Client: The target is an SsgA family sporulation/cell division regulator from Actinomycetes.

Target sequence: MSWDVLLLRLPDDITSVQEIPADHAPAPLGPRHDVLAAVARAVPGADLSDPGWGTLSGPTWSIELNIGSKDPVDSIMLHIRGSGDDVLTPVFRLAGSLRCGALDCTDGELLAPGRPSGWHAFQQFRDQVVGPSR

Starting minibinder sequence: GRKRGYSPEEERLFRRAKKLAKKLARKYQGIELSEEEAEEIADELVDIFEEGGAEGLKEALLRPFEDMSPIPYVRVDMAADAFVKEVVEERRQ

The predicted pose of the binder on its target:
């Protein structure tokens, strides 16, 4: 089970998805070739051999990047697995390079550098649901 | 009716899954599910949970919404996480 973080263009001063109208149409992240280049610059260790589905591995975590095939690219879904706060570094590098927000799909809160994230709470939740009852 | 006799745990999951399916269809698809439609969806979700656990259940809840615009999809993802957490926590008691 992955921690899902959505990279998308958001209005300023938003801290939660509840503050955004359901019919809000975010501006796209950009032309597909520009988005792929920005991703490659932000996370040069990512495997983009399938440009619609990137992968990045760290010591205790992994990220799958669902970039898709649309042009322009509207958003990128990150599927994050594993543990450890080191994973937040590439997440913020991606958001910075793409000049966009990073939205935690578990609690609907925007991630920000220097602010506690929901990643620890998600790890605890995931570990509970992947129990021996399987 | 249900497809089969349910245990008390399965009956609770069935009732909660039916309620969630009606809520999500109304709120995000503009669809008023009939009782029969909601029960069919709930039966499927019970089968999926018993076979694939929490991860299977969440994946099944999200599948009908996979082509949604990003903002409403995040809200559905949040609701699915909350539901799965509640189901797992109840089963632990």
């Amino acid at each position: 089970m992955s921690w899902d973080v959505l990279l998308l263009r958001l209005p300023d001063d938003i801290t939660s998805v509840q503050e955004i109208p359901a019919d809000h149409a975010p501006a796209p992240l950009g032309p597909r070739h520009d988005v792929l280049a920005a991703v490659a610059r932000a996370v040069p260790g990512a495997d983009l051999s399938d440009p619609g589905w990137g992968t990045l591995s760290g010591p205790t975590w992994s990220i799958e990047l669902n970039i898709g095939s649309k042009d322009p690219v509207d958003s990128i879904m990150l599927h994050i697995r594993g543990s450890g706060d080191d994973v937040l570094t590439p997440v913020f590098r991606l958001a910075g390079s793409l000049r966009c927000g990073a939205l935690d799909c578990t609690d609907g809160e925007l991630l920000a550098p220097g602010r506690p994230s929901g990643w620890h709470a998600f790890q605890q939740f995931r570990d509970q649901v992947v129990g021996p009852s399987r | 009716g249900r497809k089969r006799g349910y245990s008390p745990e399965e009956e609770r999951l069935f009732r909660r899954a039916k309620k969630l399916a009606k809520k999500l269809a109304r709120k995000y698809q503009g669809i008023e599910l009939s009782e029969e439609e909601a029960e069919e969806i709930a039966d499927e979700l019970v089968d999926i949970f018993e076979e694939g656990g929490a991860e299977g259940l969440k994946e099944a809840l999200l599948r009908p919404f996979e082509d949604m615009s990003p903002i409403p999809y995040v809200r559905v993802d949040m609701a699915a996480d909350a539901f799965v957490k509640e189901v797992v926590e109840e089963r632990r008691q």

Consultant: All structures and binding outcomes here are computational predictions, and none has been measured.

Client: What does V74D do to the binder?

Consultant: Predicted binding is much weaker. V74, in the binder's fourth helix, nestles against the target's L6, L103 and C105, and the mutant cannot be placed reliably. Burying a charge in this hydrophobic patch is probably costly, so the parent sequence stays.

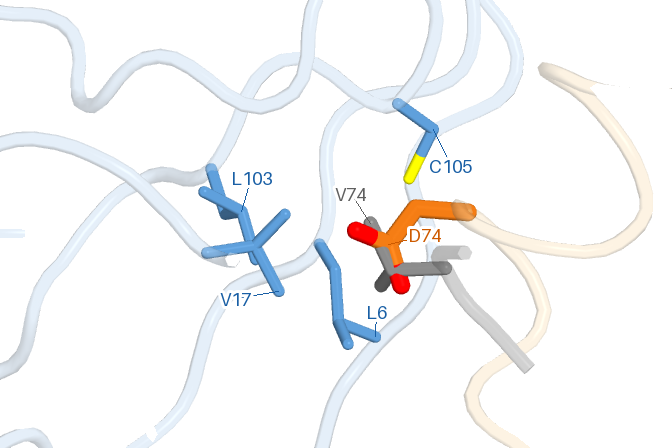
V74D is overlaid on the parent sequence's pose near target L6, V17, L103 and C105, with the old side chain gray, the new one orange and target residues blue. Dashes in these pictures mark polar contacts in a single prediction; the text counts only contacts that most of the models share.

Client: What about I71G+R92K?

Consultant: This mutant is expected to be a much weaker binder, with no dependable placement. At opposite ends of the fourth helix, I71 touches target V17 and I20, and R92 touches target Q128. Glycine removes hydrophobic bulk and may loosen the helix, but the two substitutions' effects cannot be separated.

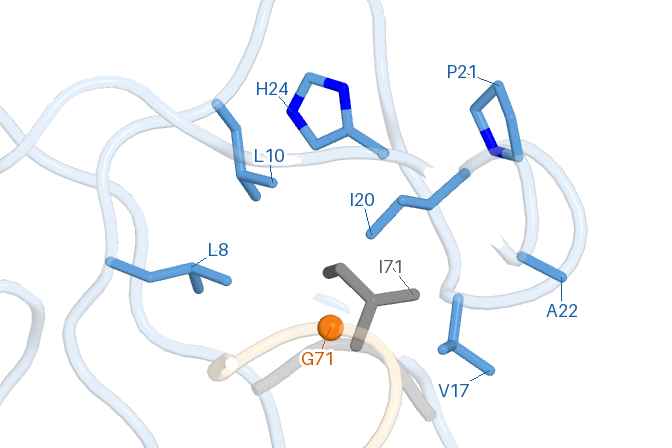
I71G is shown near target V17, I20 and A22.

Client: And E55M, in the third helix?

Consultant: Predicted binding is weaker. E55 lies against the target's M1 and hydrogen-bonds to its backbone. Methionine's side chain cannot replace that bond, which may be why the mutant's position becomes uncertain.

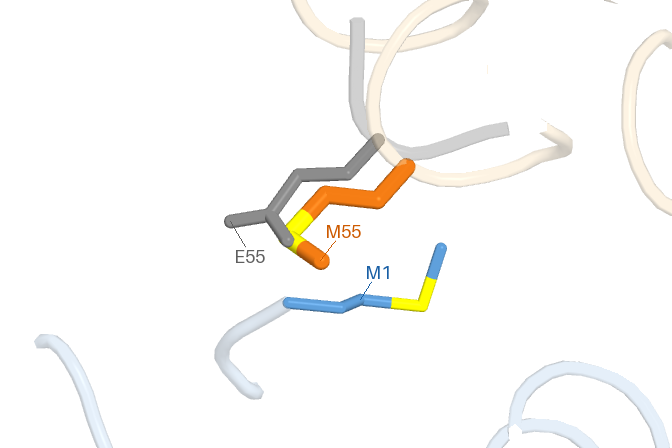
E55M is shown beside target M1.

Client: How does V88K fare?

Consultant: Predicted binding is about the same. Lysine keeps valine's contact with target V129 and adds a hydrogen bond to its backbone, while binder D81 and V84 gain contacts with target F125 and V129, respectively. These additions bring no clear benefit, and V88 stays.

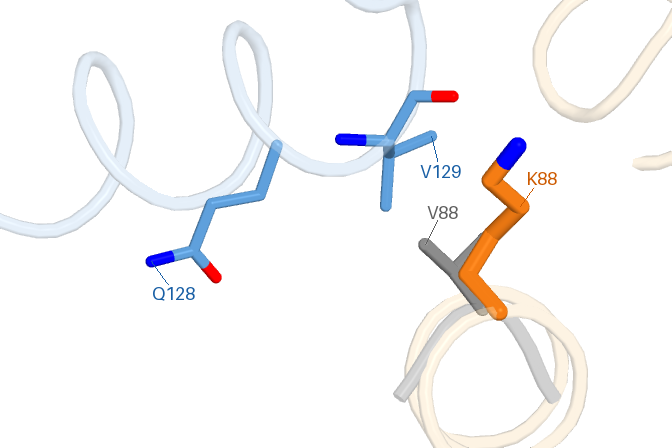
V88K is shown with target Q128 and V129.

Client: What happens with P72R?

Consultant: It is expected to be a stronger binder and becomes the parent sequence. Near the start of the fourth helix, proline only grazes target A22, whereas arginine rests against it. Binder P70 and I71 gain contacts with target P26 and A22, respectively, and binder E55 forms a salt bridge with target R81. Replacing proline may let the helix settle closer to the target's loop.

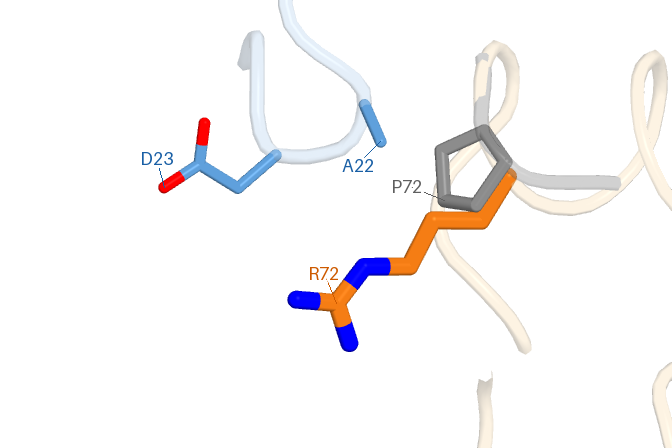
P72R is shown next to target A22 and D23.

Client: What does V84D do?

Consultant: Predicted binding is much weaker, and no reliable arrangement emerges. V84, in the fourth helix, only brushes target M1, so lost contact explains little. Aspartate may be poorly tolerated in these largely nonpolar surroundings.

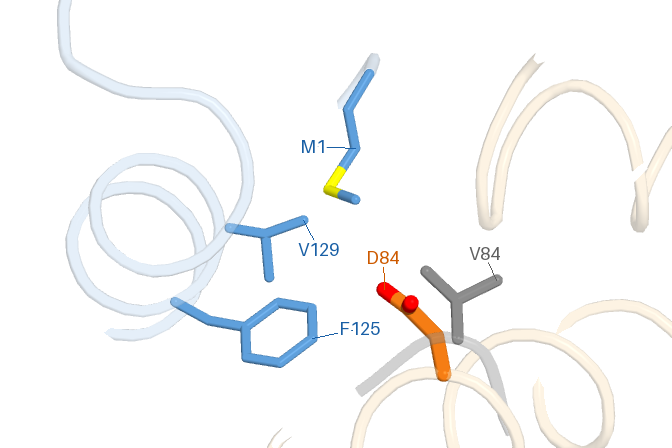
V84D is shown among target M1, F125 and V129.

Client: And K58E+R72Y?

Consultant: The pair is expected to make a much weaker binder. In the parent sequence, K58 of the third helix forms a salt bridge with target D4; glutamate loses it and merely skims target M1. Tyrosine keeps the contact with target A22 and adds D23. Repulsion from D4 is a plausible cause, though neither substitution is isolated.

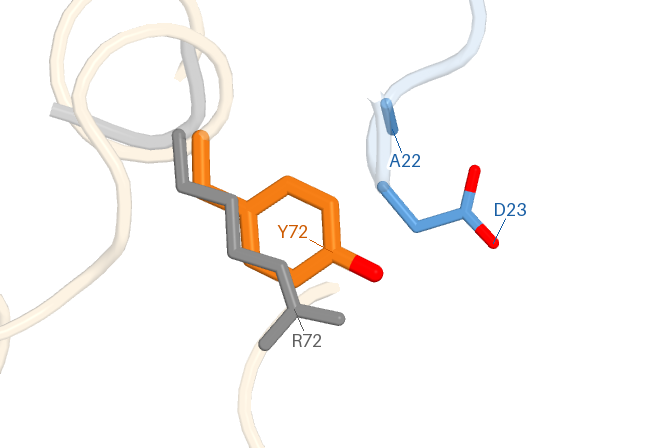
R72Y is shown beside target A22 and D23.

Client: How about R92F?

Consultant: Predicted binding hardly changes, so R92 stays. Arginine touches target Q128 and hydrogen-bonds to its backbone, while phenylalanine makes no lasting target contact. That suggests this end of the helix contributes little.

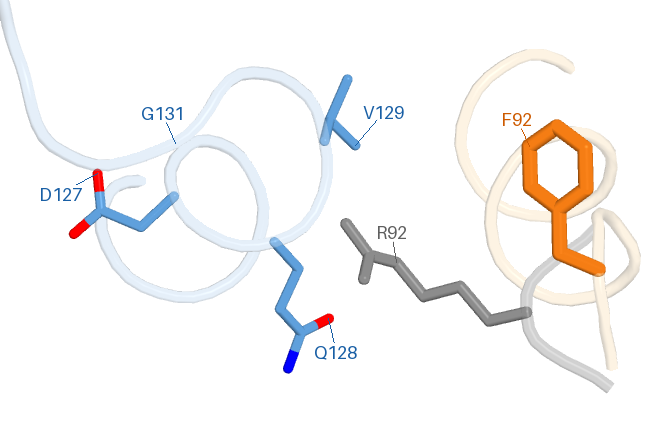
R92F is shown near target Q128 and V129.

Client: What comes of S69V+R92Y?

Consultant: This mutant is expected to bind about as well as the parent sequence, which is kept. Tyrosine gives up the contacts with target Q128. In the loop before the fourth helix, serine grazes target A22, and valine extends that light touch to D23 and H24. Binder I71 reaches target L8, and R72 trades its packing against target A22 for a hydrogen bond between their backbones.

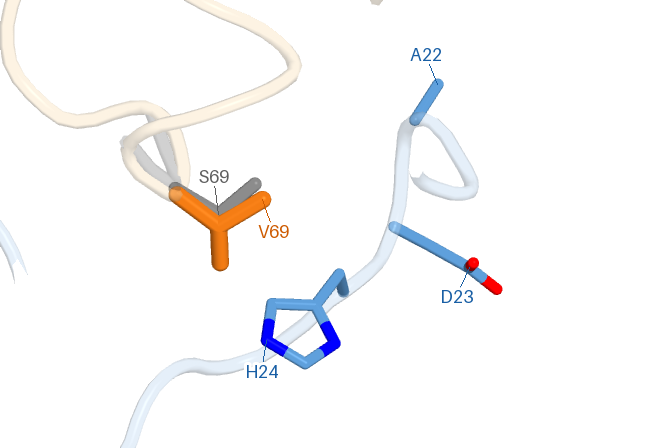
S69V is shown alongside target A22, D23 and H24.

Client: What about D81H+K85Y?

Consultant: Predicted binding is stronger, and both substitutions enter the parent sequence. In the fourth helix, D81 hydrogen-bonds to target T106, whereas histidine fits against T106, F122 and F125. Tyrosine keeps lysine's contact with target F125. Rings plausibly suit this aromatic surface, though neither substitution can take sole credit. The gain comes despite binder K58 losing its salt bridge with target D4.

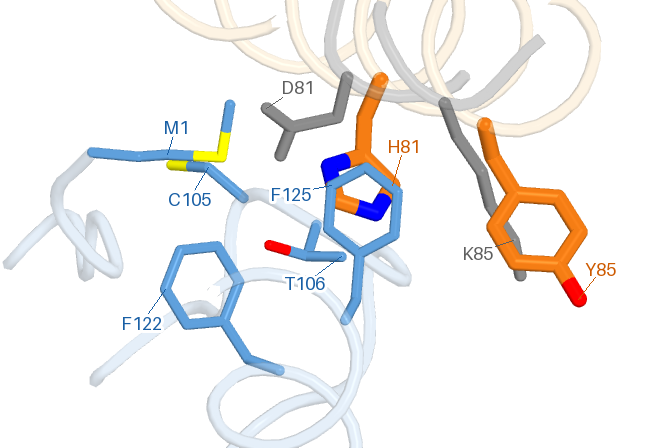
D81H+K85Y is shown with target T106, F122 and F125.

Client: And V74E?

Consultant: It is expected to be a much weaker binder, with no trustworthy placement. V74 now sits against target V17, L103 and C105. Glutamate's extra length does not overcome the problem seen with aspartate, which suggests the patch excludes negative charge.

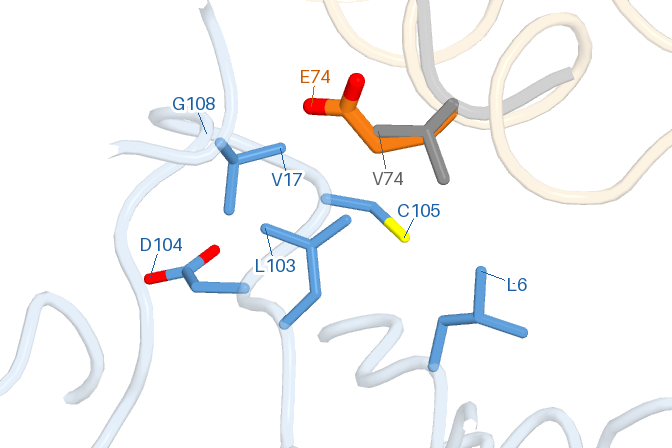
V74E is shown among target V17, L103 and C105.

Client: How does H81I do?

Consultant: Predicted binding is much weaker. Isoleucine retains target F125 but loses T106 and F122. The binder shifts, with its S69 gaining a hydrogen bond to the backbone of target A22 and its R72 losing contact there. Histidine's flat, polar ring probably fits in a way that a branched hydrocarbon cannot.

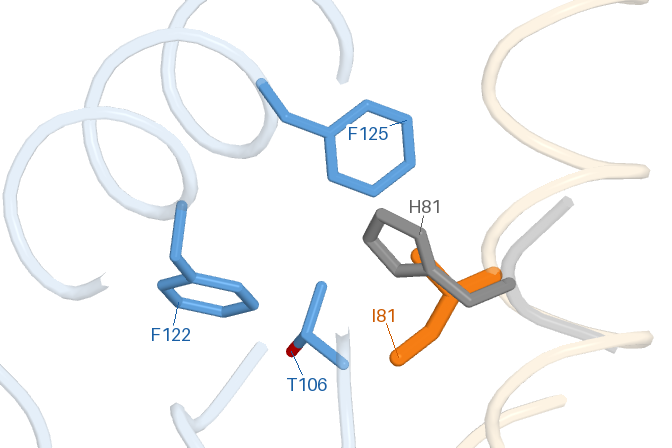
H81I is shown against target T106, F122 and F125.

Client: What does R72M change?

Consultant: Predicted binding is essentially unchanged, and R72 stays. Methionine keeps the contact with target A22 and also touches D23. Arginine's earlier benefit therefore probably owes more to a long side chain, or to removing proline, than to positive charge.

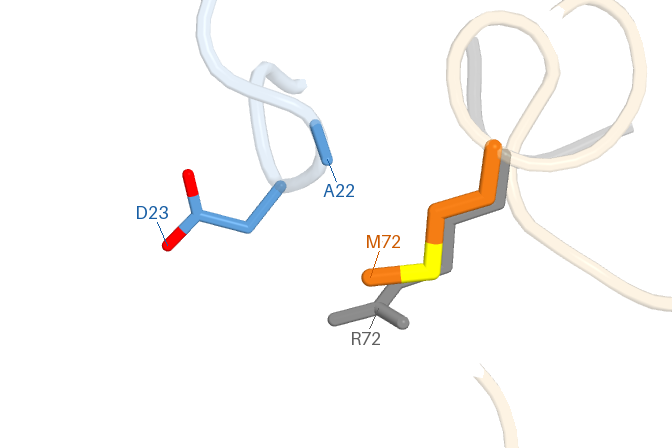
R72M is shown next to target A22 and D23.

Client: And D77P?

Consultant: This mutant is expected to be a much weaker binder. Binder D77 touches target C105 and lies near the like-charged D4 of the target. Proline removes that charge, but the complex can no longer be modelled with confidence, probably because proline disrupts the middle of the fourth helix.

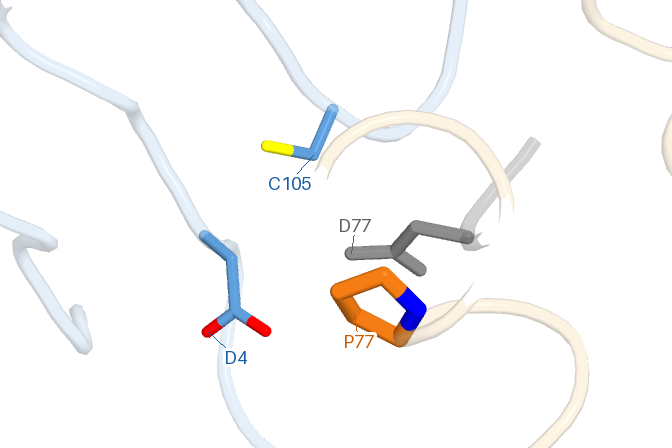
D77P is shown near target D4 and C105.

Client: How does E55M fare in the current parent sequence?

Consultant: Predicted binding is weaker here too. Methionine still touches target M1, but the hydrogen bond to its backbone is gone, suggesting that nonpolar contact alone cannot stand in for glutamate.

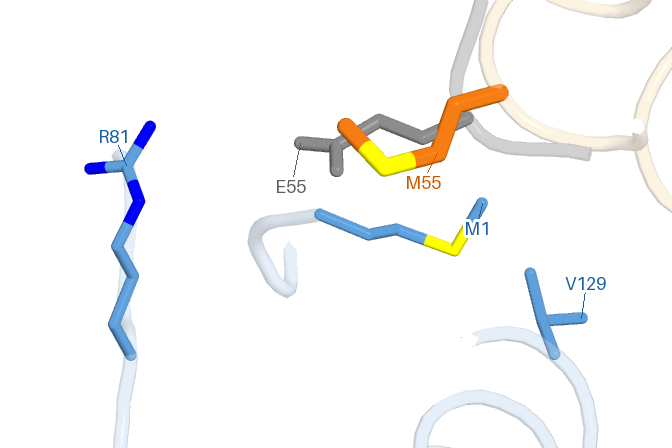
E55M is shown with target M1, R81 and V129.

Client: What about R75S?

Consultant: A weaker binder is expected. From the fourth helix, R75 hydrogen-bonds to the backbone of target I20 and leans on A22. Serine makes only glancing contact with target V17 and seems too short to hold that loop.

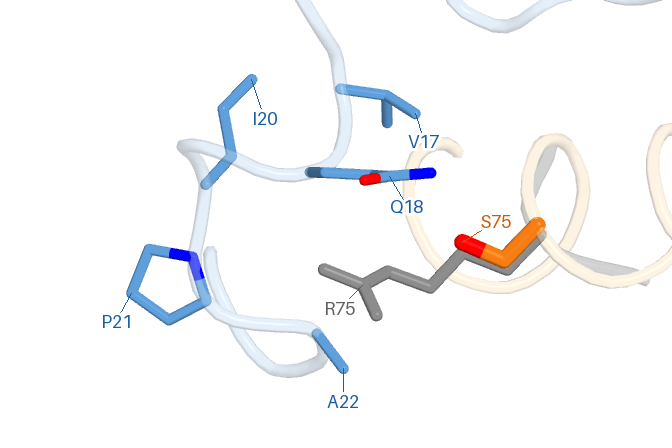
R75S is shown near target V17, I20 and A22.

Client: What happens with M78E?

Consultant: Predicted binding is much weaker. M78, also in the fourth helix, lies against target V17, D107 and G108. Glutamate loses V17 and G108, touches T106 and D107, and makes a backbone-to-backbone hydrogen bond with target C105, while binder R75 picks up V17. Replacing a hydrophobic side chain with a charge, here beside acidic D107, probably outweighs those gains.

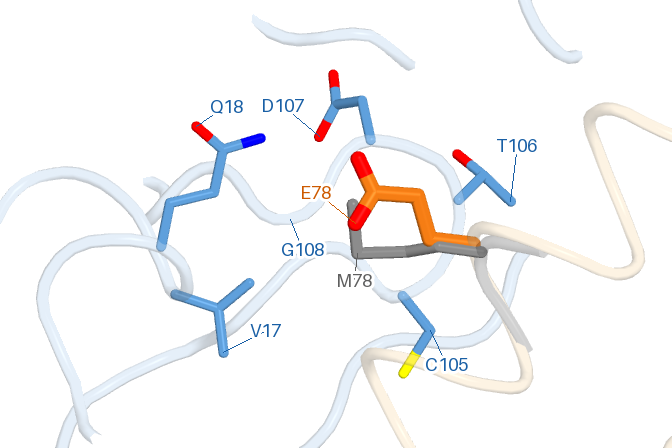
M78E is shown among target V17, C105, T106, D107 and G108.

Client: And L24F+M78R?

Consultant: Together they are expected to give a much weaker binder. Position 24, in the binder's first helix, has no persistent target contact with either residue. Arginine keeps methionine's partners and adds target T106, so the contacts do not explain the drop. Position 78 may disfavor either charge, but L24F could also disturb the binder's fold.

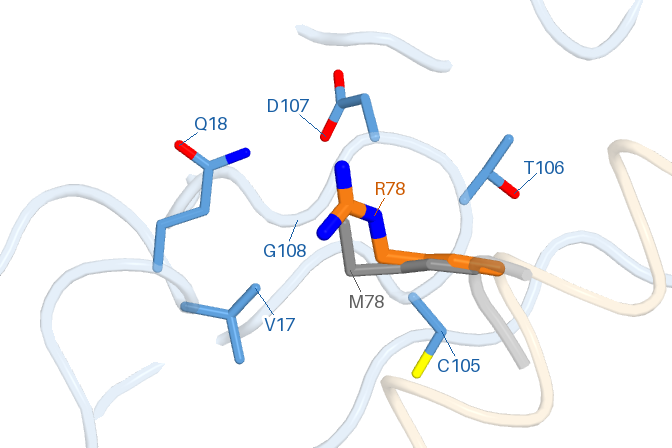
M78R is shown with target V17, T106, D107 and G108.

Client: What does D77Y do?

Consultant: Predicted binding is much stronger, and this mutant becomes the parent sequence. Where aspartate put a like charge near target D4, tyrosine hydrogen-bonds to it and rests against D4, C105 and T106. Binder V88 also gains contact with target F125. The likely explanation is that repulsion gives way to attraction and fuller packing, without proline's cost to the helix.

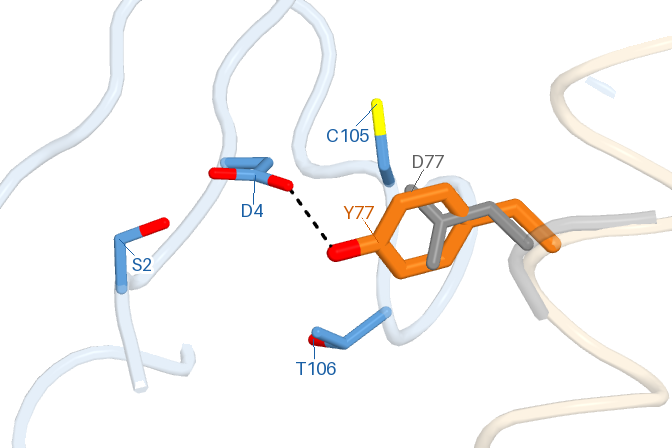
D77Y is shown beside target D4, C105 and T106.

Client: Which design is best overall?

Consultant: The one carrying P72R+D77Y+D81H+K85Y. Its interface is confidently modelled, and it is expected to be a much stronger binder than the starting design.

Final sequence: GRKRGYSPEEERLFRRAKKLAKKLARKYQGIELSEEEAEEIADELVDIFEEGGAEGLKEALLRPFEDMSPIRYVRVYMAAHAFVYEVVEERRQ

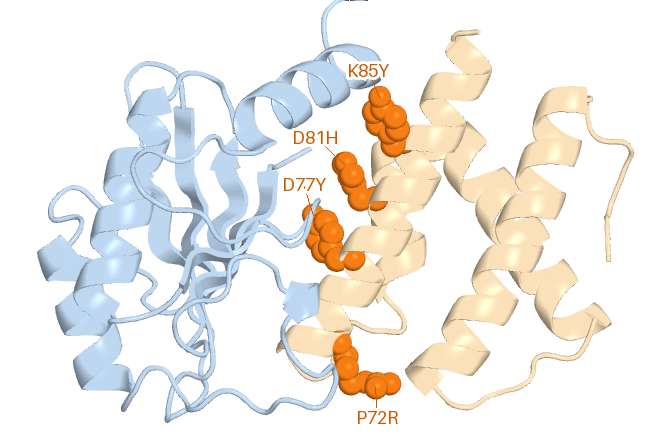
The final complex shows the target in pale blue and the binder in pale orange, with side chains that differ from the start as orange spheres.

Client: So what does this target want from a binder?

Consultant: The predictions favor an unbroken fourth helix carrying most of the interface. At its center, they favor hydrophobic V74 against target V17, L103 and C105, and M78 against target V17, D107 and G108. Position 77 does best with tyrosine, whose ring and hydroxyl suit target D4, C105 and T106. Histidine at 81, introduced together with tyrosine at 85, suits the surface around target F122 and F125.

Along the target's loop from I20 to H24, they favor keeping the binder's hydrophobic I71, a long side chain at 72, and R75 for its hydrogen bond to the backbone. Binder E55 similarly holds the backbone of target M1. Binder position 88 accepts lysine as well as valine, and 92 is tolerant.

The predictions argue against acidic residues at binder positions 74, 77, 78 and 84, proline at 72 or 77, isoleucine at 81, serine at 75 and methionine at 55. Glycine at 71, glutamate at 58 and arginine at 78 are also suspect, although each appears only alongside another substitution.